Reading an antibody interface on Entamoeba Urm1

The surface covered by this antibody Fv combines short helices, loops and the nearby strands of the ubiquitin-related modifier 1 homolog from Entamoeba. It offers a tyrosine, some charged side chains and a patch of prolines and isoleucines. All structures and changes in binding described here come from computation, and none has been measured.

The target sequence: MVVKIELSGGLEYDAKTTHFEIEIGNIKTMRDVIHKIKEIQTGLAPIFTEESVIPGIIVLINDADWELVGMLDSEVHDGDVISLISSIHGG

The starting design: VH: QVQLVQSGAEVKKPGASVKVSCETSGYDFTEGALSWVRQAPGHGLEWMGWIEVGFGETNYAQKLQGRVTMTTDTSTSTAYMELRSLRSDDTAVYYCARLRFGLMLAQYWGQGTLVTVSS VL: DIQMTQSPSSVSASVGDRVTITCRASQGIEFGQAWFQHKPGKAPKLLIYAAEYLQSGVPSRFSGSGSGTDFTLTISSLQPEDFATYYCQQTYGGRVTFGQGTRLEIK

Co-folded model of the target and the binder:
């Protein structure tokens, strides 16, 4: 089972890729996804806070803002697309 | 630990060029970008531009367009800033800084390079 | 380009004082704002990023606030090492501009 991570707004430069995949064995929530992202993409770790993300970072789960579906507690499923977008520099 | 070490002071005549180097260590040079900032005597900080290392993209301050070129050499983990057609008001301390690109964080800075332009 | 206007241009204060420096952007920049400390002969030092987040190793007497166009740096109790020039920076849109600086001097 796989979750796709897509990066834009400059985050792709910090991670050295526009996208990558996370295999979900026992991953069930966005909290689990973020924990895994911080393990495999250390360049992205600074965008995450204890409860959320730094202001100006947008998190989408299948094109919906994660605030609409539970943020850290949002369920994740096979084939989900998680978009991480920095809007700090508008562009 | 992250370190940025810049080349030594330069004295140049008007019309010449200068190329300042910024050798990095302690992190993956290909992550993010390098920013260049200068300060003329008696003046504030002035952003010159950035270069993103992985894809090679650049963005230069408008007043420096056509006179500045920023490059990198990944084999030596070194960034370069070249300023051409020097004028006396280009006399400044030139800094490089590591830029975390997604947050535009300039956390680590070089020690500065004084460039003096005089006849 | 987005202009950043700092106020005041200089402040004369004593150790232990509370100091507030403001910065106004010429257009909305959301949280794309930072504060730097600069001392003669040293590289600039990042204090605050994303308007309110304290950089690692920076004392907690420094704080930032604001969003949009109006931003504030506060030093709650000045220490001798805080006498420096402070710069507001915007990073919105990938373009960077600094404010003109605020010089903090010993009274």
């Amino acid at each position: 089972m796989v979750v796709k991570i897509e990066l834009s707004g400059g985050l792709e430069y910090d991670a050295k890729t526009t996208h990558f995949e996370i295999e979900i064995g026992n991953i069930k929530t966005m909290r689990d996804v973020i924990h895994k992202i911080k393990e495999i993409q250390t360049g992205l770790a600074p965008i995450f806070t204890e409860e959320s993300v730094i202001p100006g970072i947008i998190v989408l789960i299948n094109d919906a803002d994660w605030e609409l579906v539970g943020m850290l507690d949002s369920e994740v499923h096979d084939g989900d697309v998680i978009s991480l977008i920095s809007s700090i520099h508008g562009g | 630990q992250v370190q940025l070490v810049q080349s030594g002071a330069e004295v140049k005549k008007p019309g010449a060029s200068v190329k300042v180097s910024c050798e990095t260590s302690g992190y993956d040079f290909t992550e993010g970008a390098l920013s260049w900032v200068r300060q003329a005597p008696g003046h504030g900080l002035e952003w010159m531009g950035w270069i993103e290392v992985g894809f090679g993209e650049t963005n230069y301050a408008q007043k420096l367009q056509g006179r500045v070129t920023m490059t990198t050499d990944t084999s030596t983990s070194t960034a370069y800033m070249e300023l051409r057609s020097l004028r006396s008001d280009d006399t400044a301390v030139y800094y490089c800084a590591r830029l975390r690109f997604g947050l535009m964080l300039a956390q680590y800075w070089g020690q500065g390079t004084l460039v003096t332009v005089s006849s | 380009d987005i202009q950043m206007t700092q106020s005041p241009s200089s402040v004369s204060a004593s150790v232990g004082d509370r100091v507030t420096i403001t910065c106004r952007a010429s257009q909305g920049i959301e949280f794309g704002q930072a504060w730097f400390q600069h001392k003669p002969g040293k590289a600039p030092k990042l204090l605050i990023y994303a308007a309110e987040y304290l950089q690692s190793g920076v004392p907690s007497r420094f704080s930032g606030s604001g969003s949009g166009t109006d931003f504030t740096l506060t030093i709650s109790s000045l220490q001798p090492e805080d006498f420096a020039t402070y710069y507001c920076q915007q990073t919105y849109g990938g373009r960077v501009t600094f404010g003109q600086g605020t010089r903090l001097e010993i009274k």

Numbering runs sequentially along each chain, rather than by an antibody scheme. Binder residues carry VH or VL, and all others belong to the target. The starting design is the current lead as we begin.

What does VH F55Y + VL Y53K + VL Y92M + VL G94P do? VH Phe55 rests on Tyr13 and VL Tyr53 on Ile54 and Pro55, while VL Tyr92 and VL Gly94 graze the target around His89. Computed binding goes down sharply. No reliable pose emerges, so blame is hard to assign, though lysine may suit the nonpolar patch poorly.

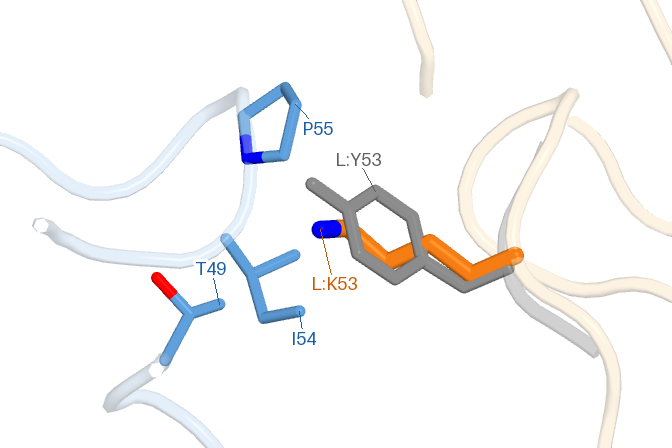
VL Y53K, laid onto the earlier pose near Ile54 and Pro55, with the old side chain gray, the new one orange and target residues blue. Throughout, dashed lines are the polar contacts of just the one model drawn; the description keeps to bonds found in a majority of the models.

How about VH D28W + VH F55Q + VH G102E + VL T91L? VH Asp28 forms a salt bridge with Lys16, VH Phe55 meets Tyr13, the VH Gly102 backbone hydrogen-bonds to Asp14 and Ser86, and VL Thr91 brushes Ile88 and His89. Predicted affinity is far lower. The mutant cannot be placed confidently; plausibly it suffers from losing the salt bridge and crowding an acid beside Asp14.

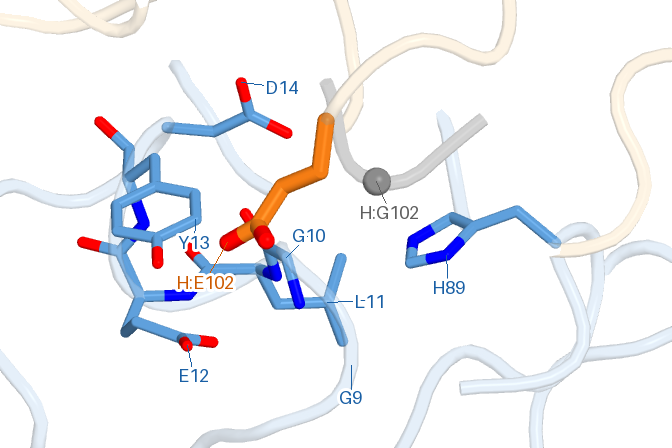
VH G102E, laid onto the earlier pose near Tyr13, Asp14 and His89.

What happens with VL G93S, at a glycine that skims Ile88, His89 and Gly90? The mutation is predicted to be neutral. The serine only grazes His89, and VL Tyr92 gains a backbone hydrogen bond with Gly90. This edge seems to tolerate a small side chain, but the starting design stays.

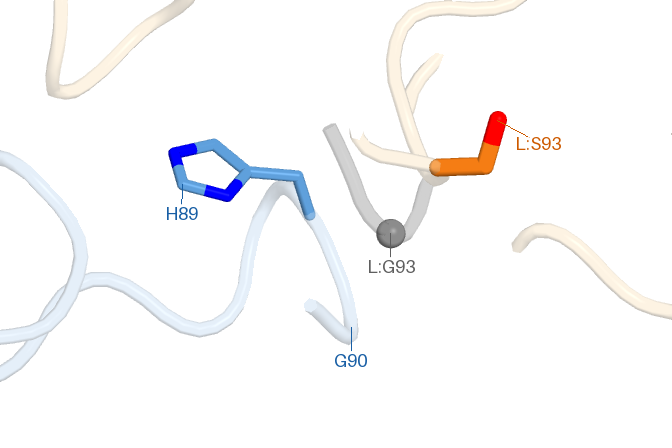
VL G93S beside His89 and Gly90.

And VL Y53I, replacing the ring that lies against Ile54 and Pro55? Predicted affinity is essentially unchanged, and the mutation is not kept. Isoleucine covers the same residues, and VL Glu52 now meets Pro55. Nonpolar bulk apparently serves here without a ring.

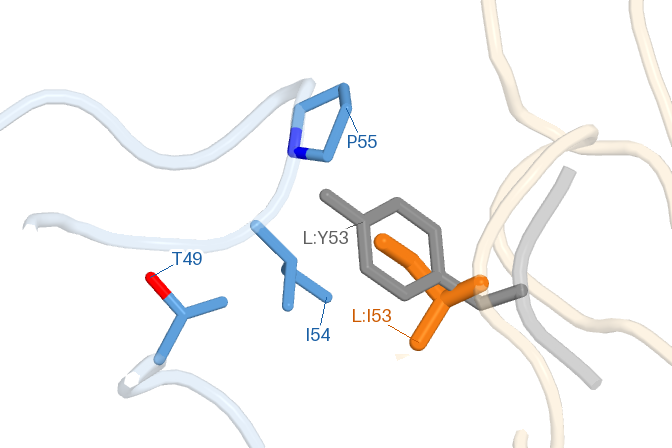
VL Y53I near Thr49, Ile54 and Pro55.

What follows from VH F55L + VL F31L + VL E52V + VL Y53L? The three rings contact Tyr13, Pro55 and the Ile54–Pro55 pair respectively, whereas VL Glu52 has no lasting partner. This mutant is expected to be a weaker binder. Its pose is uncertain, but shrinking several rings together may remove too much contact surface.

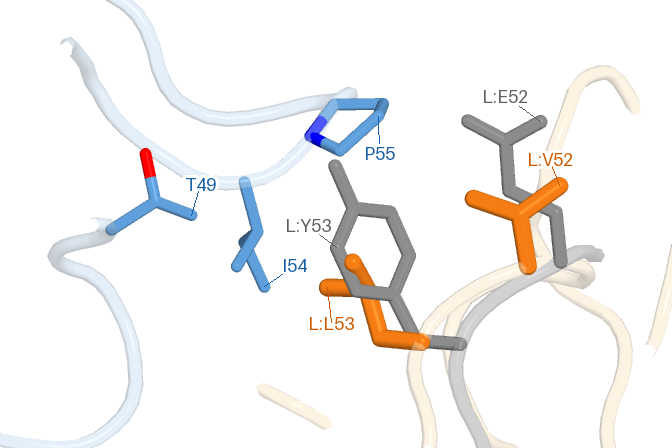
VL Y53L + VL E52V near Thr49, Ile54 and Pro55.

Where does VH E57F + VL A50Y + VL Y53W + VL T91Q take us? VH Glu57 hydrogen-bonds to Tyr13, VL Tyr53 covers Ile54 and Pro55, VL Ala50 just reaches Ile54, and VL Thr91 skims Ile88 and His89. Predicted affinity decreases steeply. No dependable pose is found, and crowding by the larger rings around Ile54 is one possible cause.

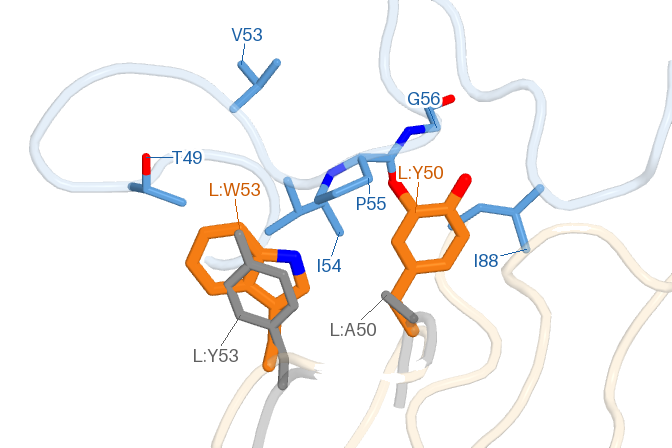
VL Y53W + VL A50Y near Ile54 and Pro55.

What about VH R100M, at the CDR-H3 arginine leaning on Pro46? Computed binding goes up greatly, and this mutant becomes the current lead. Methionine lies against Asp14, while the bond from VH Glu57 to Tyr13 and the contact of VH Leu103 with Ile88 disappear. The contacts alone do not explain the gain; perhaps a flexible, uncharged chain is easier to bury beside Pro46.

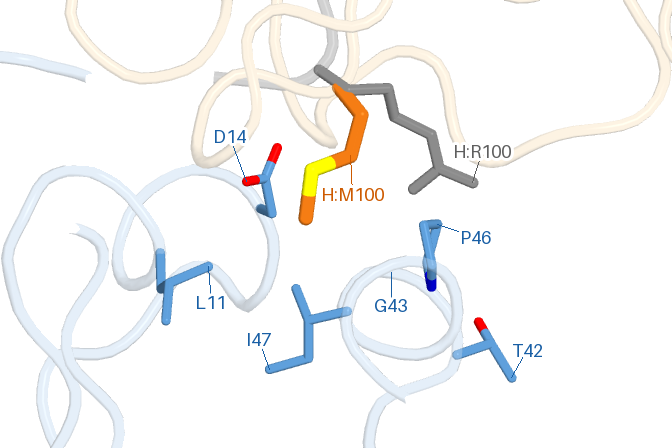
VH R100M near Asp14, Pro46 and Ile47.

How does VH E31Y fare, given that the glutamate rests against Lys16? Computed binding hardly moves, so the current lead stands. Tyrosine spreads over Asp14, Ala15 and Lys16, and VL Tyr49 gains a hydrogen bond to the Pro46 backbone. The added contact may merely offset losing a negative charge near the lysine.

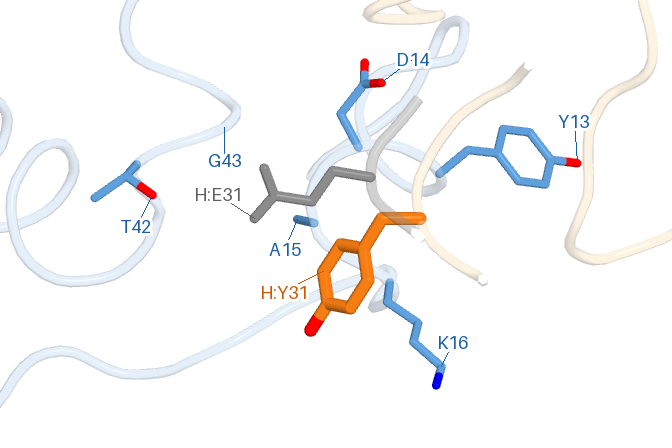
VH E31Y beside Asp14, Ala15 and Lys16.

What would you expect of VH L103Y, where leucine nestles among Pro46, Ile47, Ile54 and Ile57? It is predicted to be strongly deleterious. Tyrosine keeps Ile54 and Ile57, reaches Pro55 and Ile88, and hydrogen-bonds to the Pro55 backbone, but leaves Pro46 and Ile47. The ring probably fits this hollow badly, even with VH Met100 now meeting Ile47.

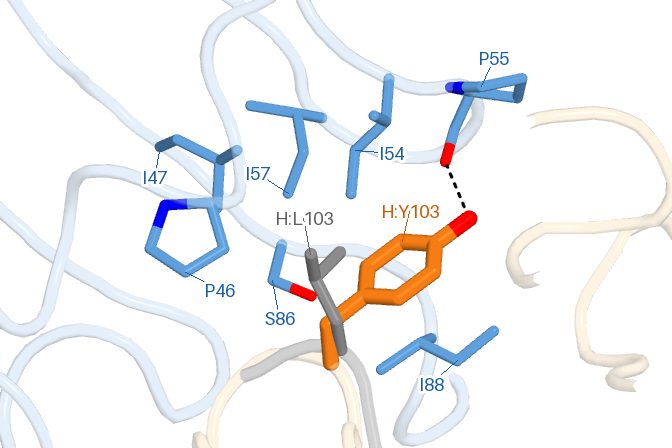
VH L103Y among Pro46, Ile47, Ile54, Pro55 and Ile57.

What comes of VH E31Y + VH E52R + VL G32A + VL Y92A? VH Glu31 contacts Lys16, VH Glu52 contacts Tyr13, VL Gly32 has no steady partner, and VL Tyr92 grazes Ile88. Predicted affinity increases, and all four mutations pass into the current lead.

VH Arg52 both lies against Tyr13 and hydrogen-bonds to it, although VH Phe55 lets go of that ring. VL Ala32 reaches Ile88, VH Tyr31 again spans Asp14 to Lys16, and VL Tyr49 engages Pro46. Since VH E31Y alone is neutral, the other mutations probably contribute, but none can be singled out.

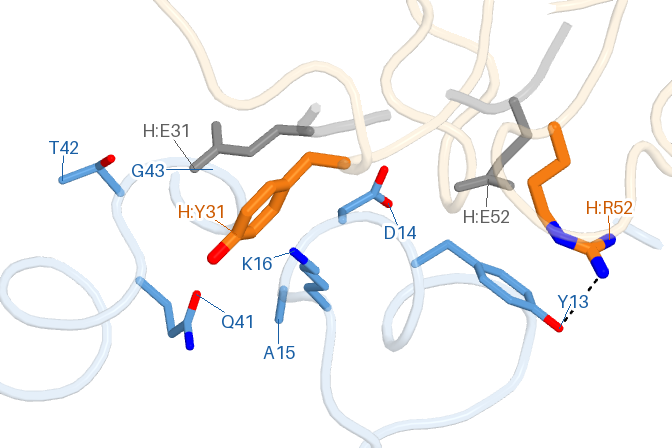
VH E31Y + VH E52R near Tyr13, Asp14, Ala15 and Lys16.

And VL T91H, at a threonine in only glancing contact with Ile88? Predicted affinity stays about level, and the threonine is retained. Histidine is just as peripheral, and VL Ala32 loses Ile88, which suggests that this contact matters little by itself.

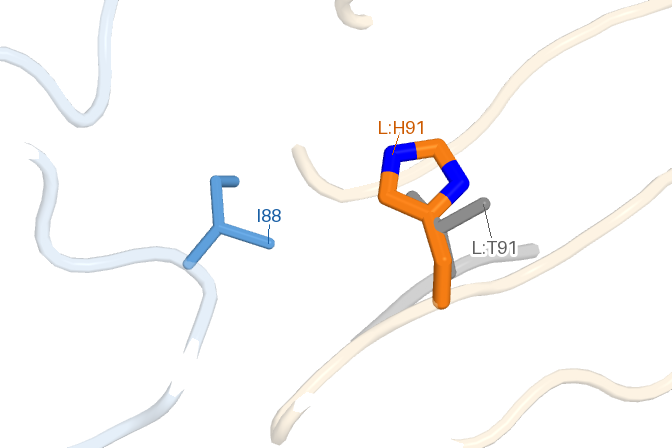
VL T91H beside Ile88.

How does VH Y31G + VL F31D + VL A32G + VL Y49F compare? VH Tyr31 covers Asp14 to Lys16, VL Phe31 meets Pro55, VL Ala32 meets Ile88, and VL Tyr49 touches Ile54 and Pro46, hydrogen-bonding to the latter's backbone. Computed binding goes down. The glycines make little contact, VL Asp31 sits against nonpolar Pro55, and VL Phe49 keeps only Ile54. VH Thr30 also slips off Lys16 and VH Met100 off Pro46, so the cost is probably shared.

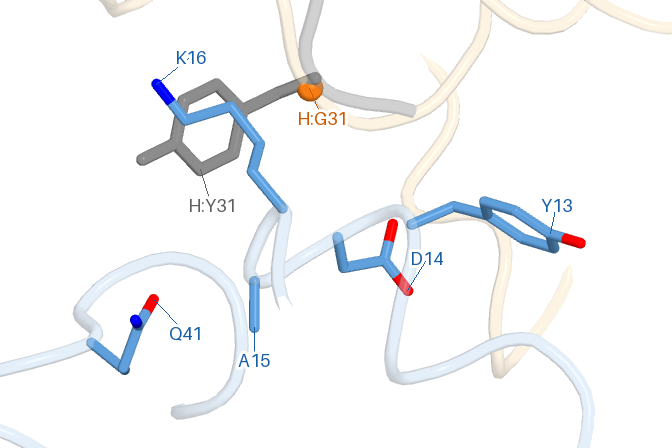
VH Y31G near Tyr13, Asp14, Ala15 and Lys16.

What of VH D28I + VH G102P + VL Y49F + VL G93A? The old residues supply the Lys16 salt bridge and hydrogen bonds to Asp14 and Ser86, Pro46, and Ile88, respectively. The mutant is expected to be a much weaker binder. No trustworthy pose results. Proline lacks a backbone NH and isoleucine lacks a charge, so several polar links may fail together.

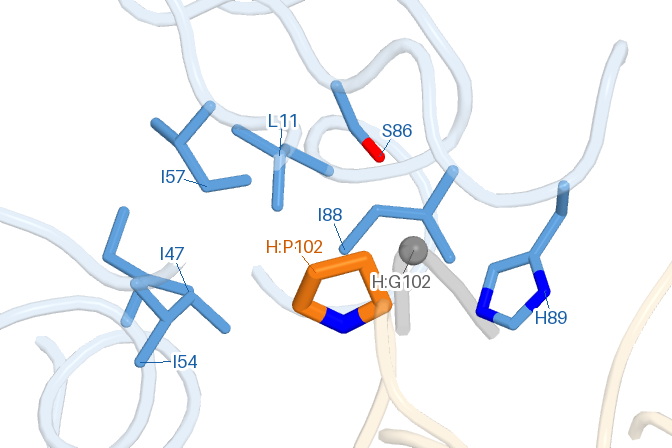
VH G102P near Ser86, Ile88 and His89.

What happens on making VH G32D + VL T91H + VL G93S + VL R95T? VH Gly32 and VL Gly93 bond backbone to backbone with Tyr13 and Ile88, VL Thr91 brushes Ile88, and VL Arg95 has no regular contact. Predicted affinity is much lower. VH Asp32 gains a salt bridge with Lys16, but both backbone bonds vanish, VH Thr30 loses Lys16, and VH Arg98 comes close to that like charge. The new ion pair seemingly cannot repay the rearrangement.

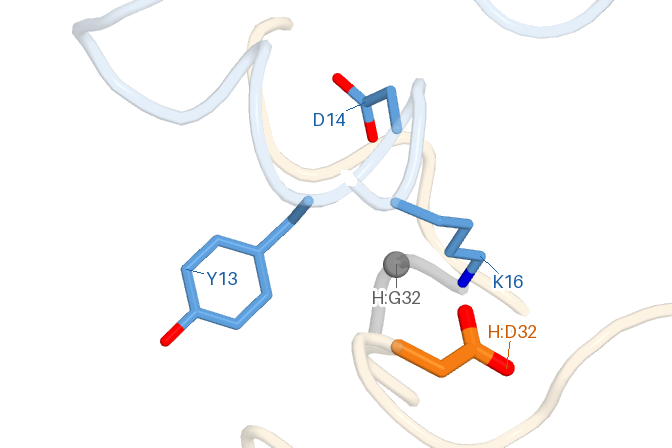
VH G32D near Tyr13, Asp14 and Lys16.

Where does VH Y31F + VH L103F + VL G93W + VL G94I lead? VH Tyr31 covers Asp14 to Lys16, VH Leu103 fills the hollow, VL Gly93 bonds to Ile88, and VL Gly94 skims Ile88 and His89. Computed binding drops a long way. The pose is unresolved, though another ring in the hollow and bulk replacing the glycines could both obstruct it.

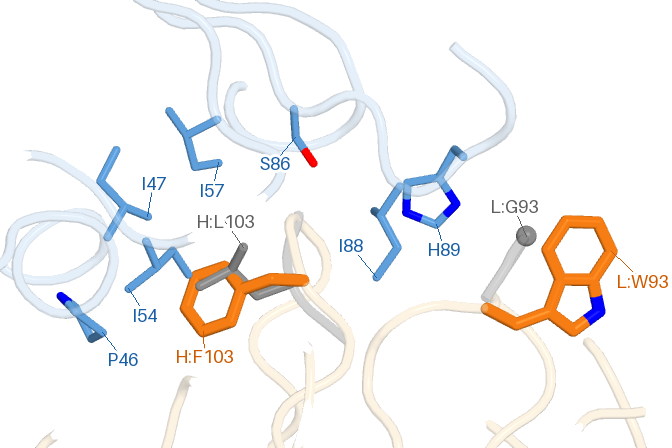
VH L103F + VL G93W near Ile47, Ile57, Ile88 and His89.

What about VH L99N, at a leucine that scarcely reaches Asp14? The mutation is predicted to be highly deleterious. Asparagine makes equally little contact, but VH Leu103 shifts from Ile57 to Ile88, which VL Ala32 and VL Gly93 both lose. The leucine may support the shape of CDR-H3.

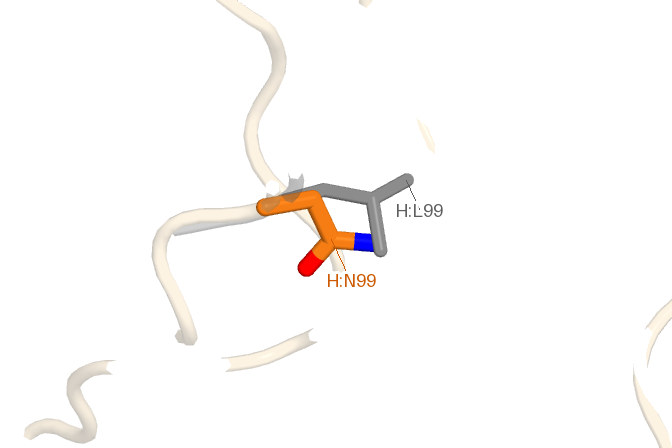
VH L99N, with no target residue close enough to be drawn.

The best design overall carries VH E31Y + VH E52R + VH R100M + VL G32A + VL Y92A. Its predicted affinity is far higher than the starting design's, and its interface is modelled with confidence.

The final sequence: VH: QVQLVQSGAEVKKPGASVKVSCETSGYDFTYGALSWVRQAPGHGLEWMGWIRVGFGETNYAQKLQGRVTMTTDTSTSTAYMELRSLRSDDTAVYYCARLMFGLMLAQYWGQGTLVTVSS VL: DIQMTQSPSSVSASVGDRVTITCRASQGIEFAQAWFQHKPGKAPKLLIYAAEYLQSGVPSRFSGSGSGTDFTLTISSLQPEDFATYYCQQTAGGRVTFGQGTRLEIK

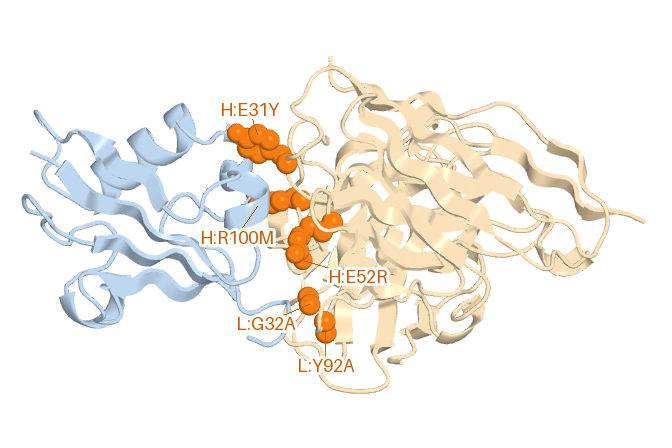
The whole final complex, with the target pale blue, the binder pale orange and side chains that differ from the start as orange spheres.

So what does this target want? The predictions favor an uncharged methionine at VH 100, against Asp14, Leu44 and Pro46, and leucine at VH 103 in the hollow, with VH Leu99 as likely support. VH Phe101 contacts Gly10, Tyr13 and His89, though it goes untested. Glycines at VH 32 and VH 102 appear to let the backbone bond to Tyr13, Asp14 and Ser86.

Around this core, the modelled interface pairs VH Asp28 with Lys16, VH Arg52 with Tyr13 and VL Tyr49 with Pro46, and covers Ile54 and Pro55 with nonpolar surface from VL 31 and VL 53. The predictions argue against a ring at VH 103 or asparagine at VH 99. Less firmly, because those mutations come in groups, they also argue against replacing the two VH glycines or putting charge on the Ile54–Pro55 patch.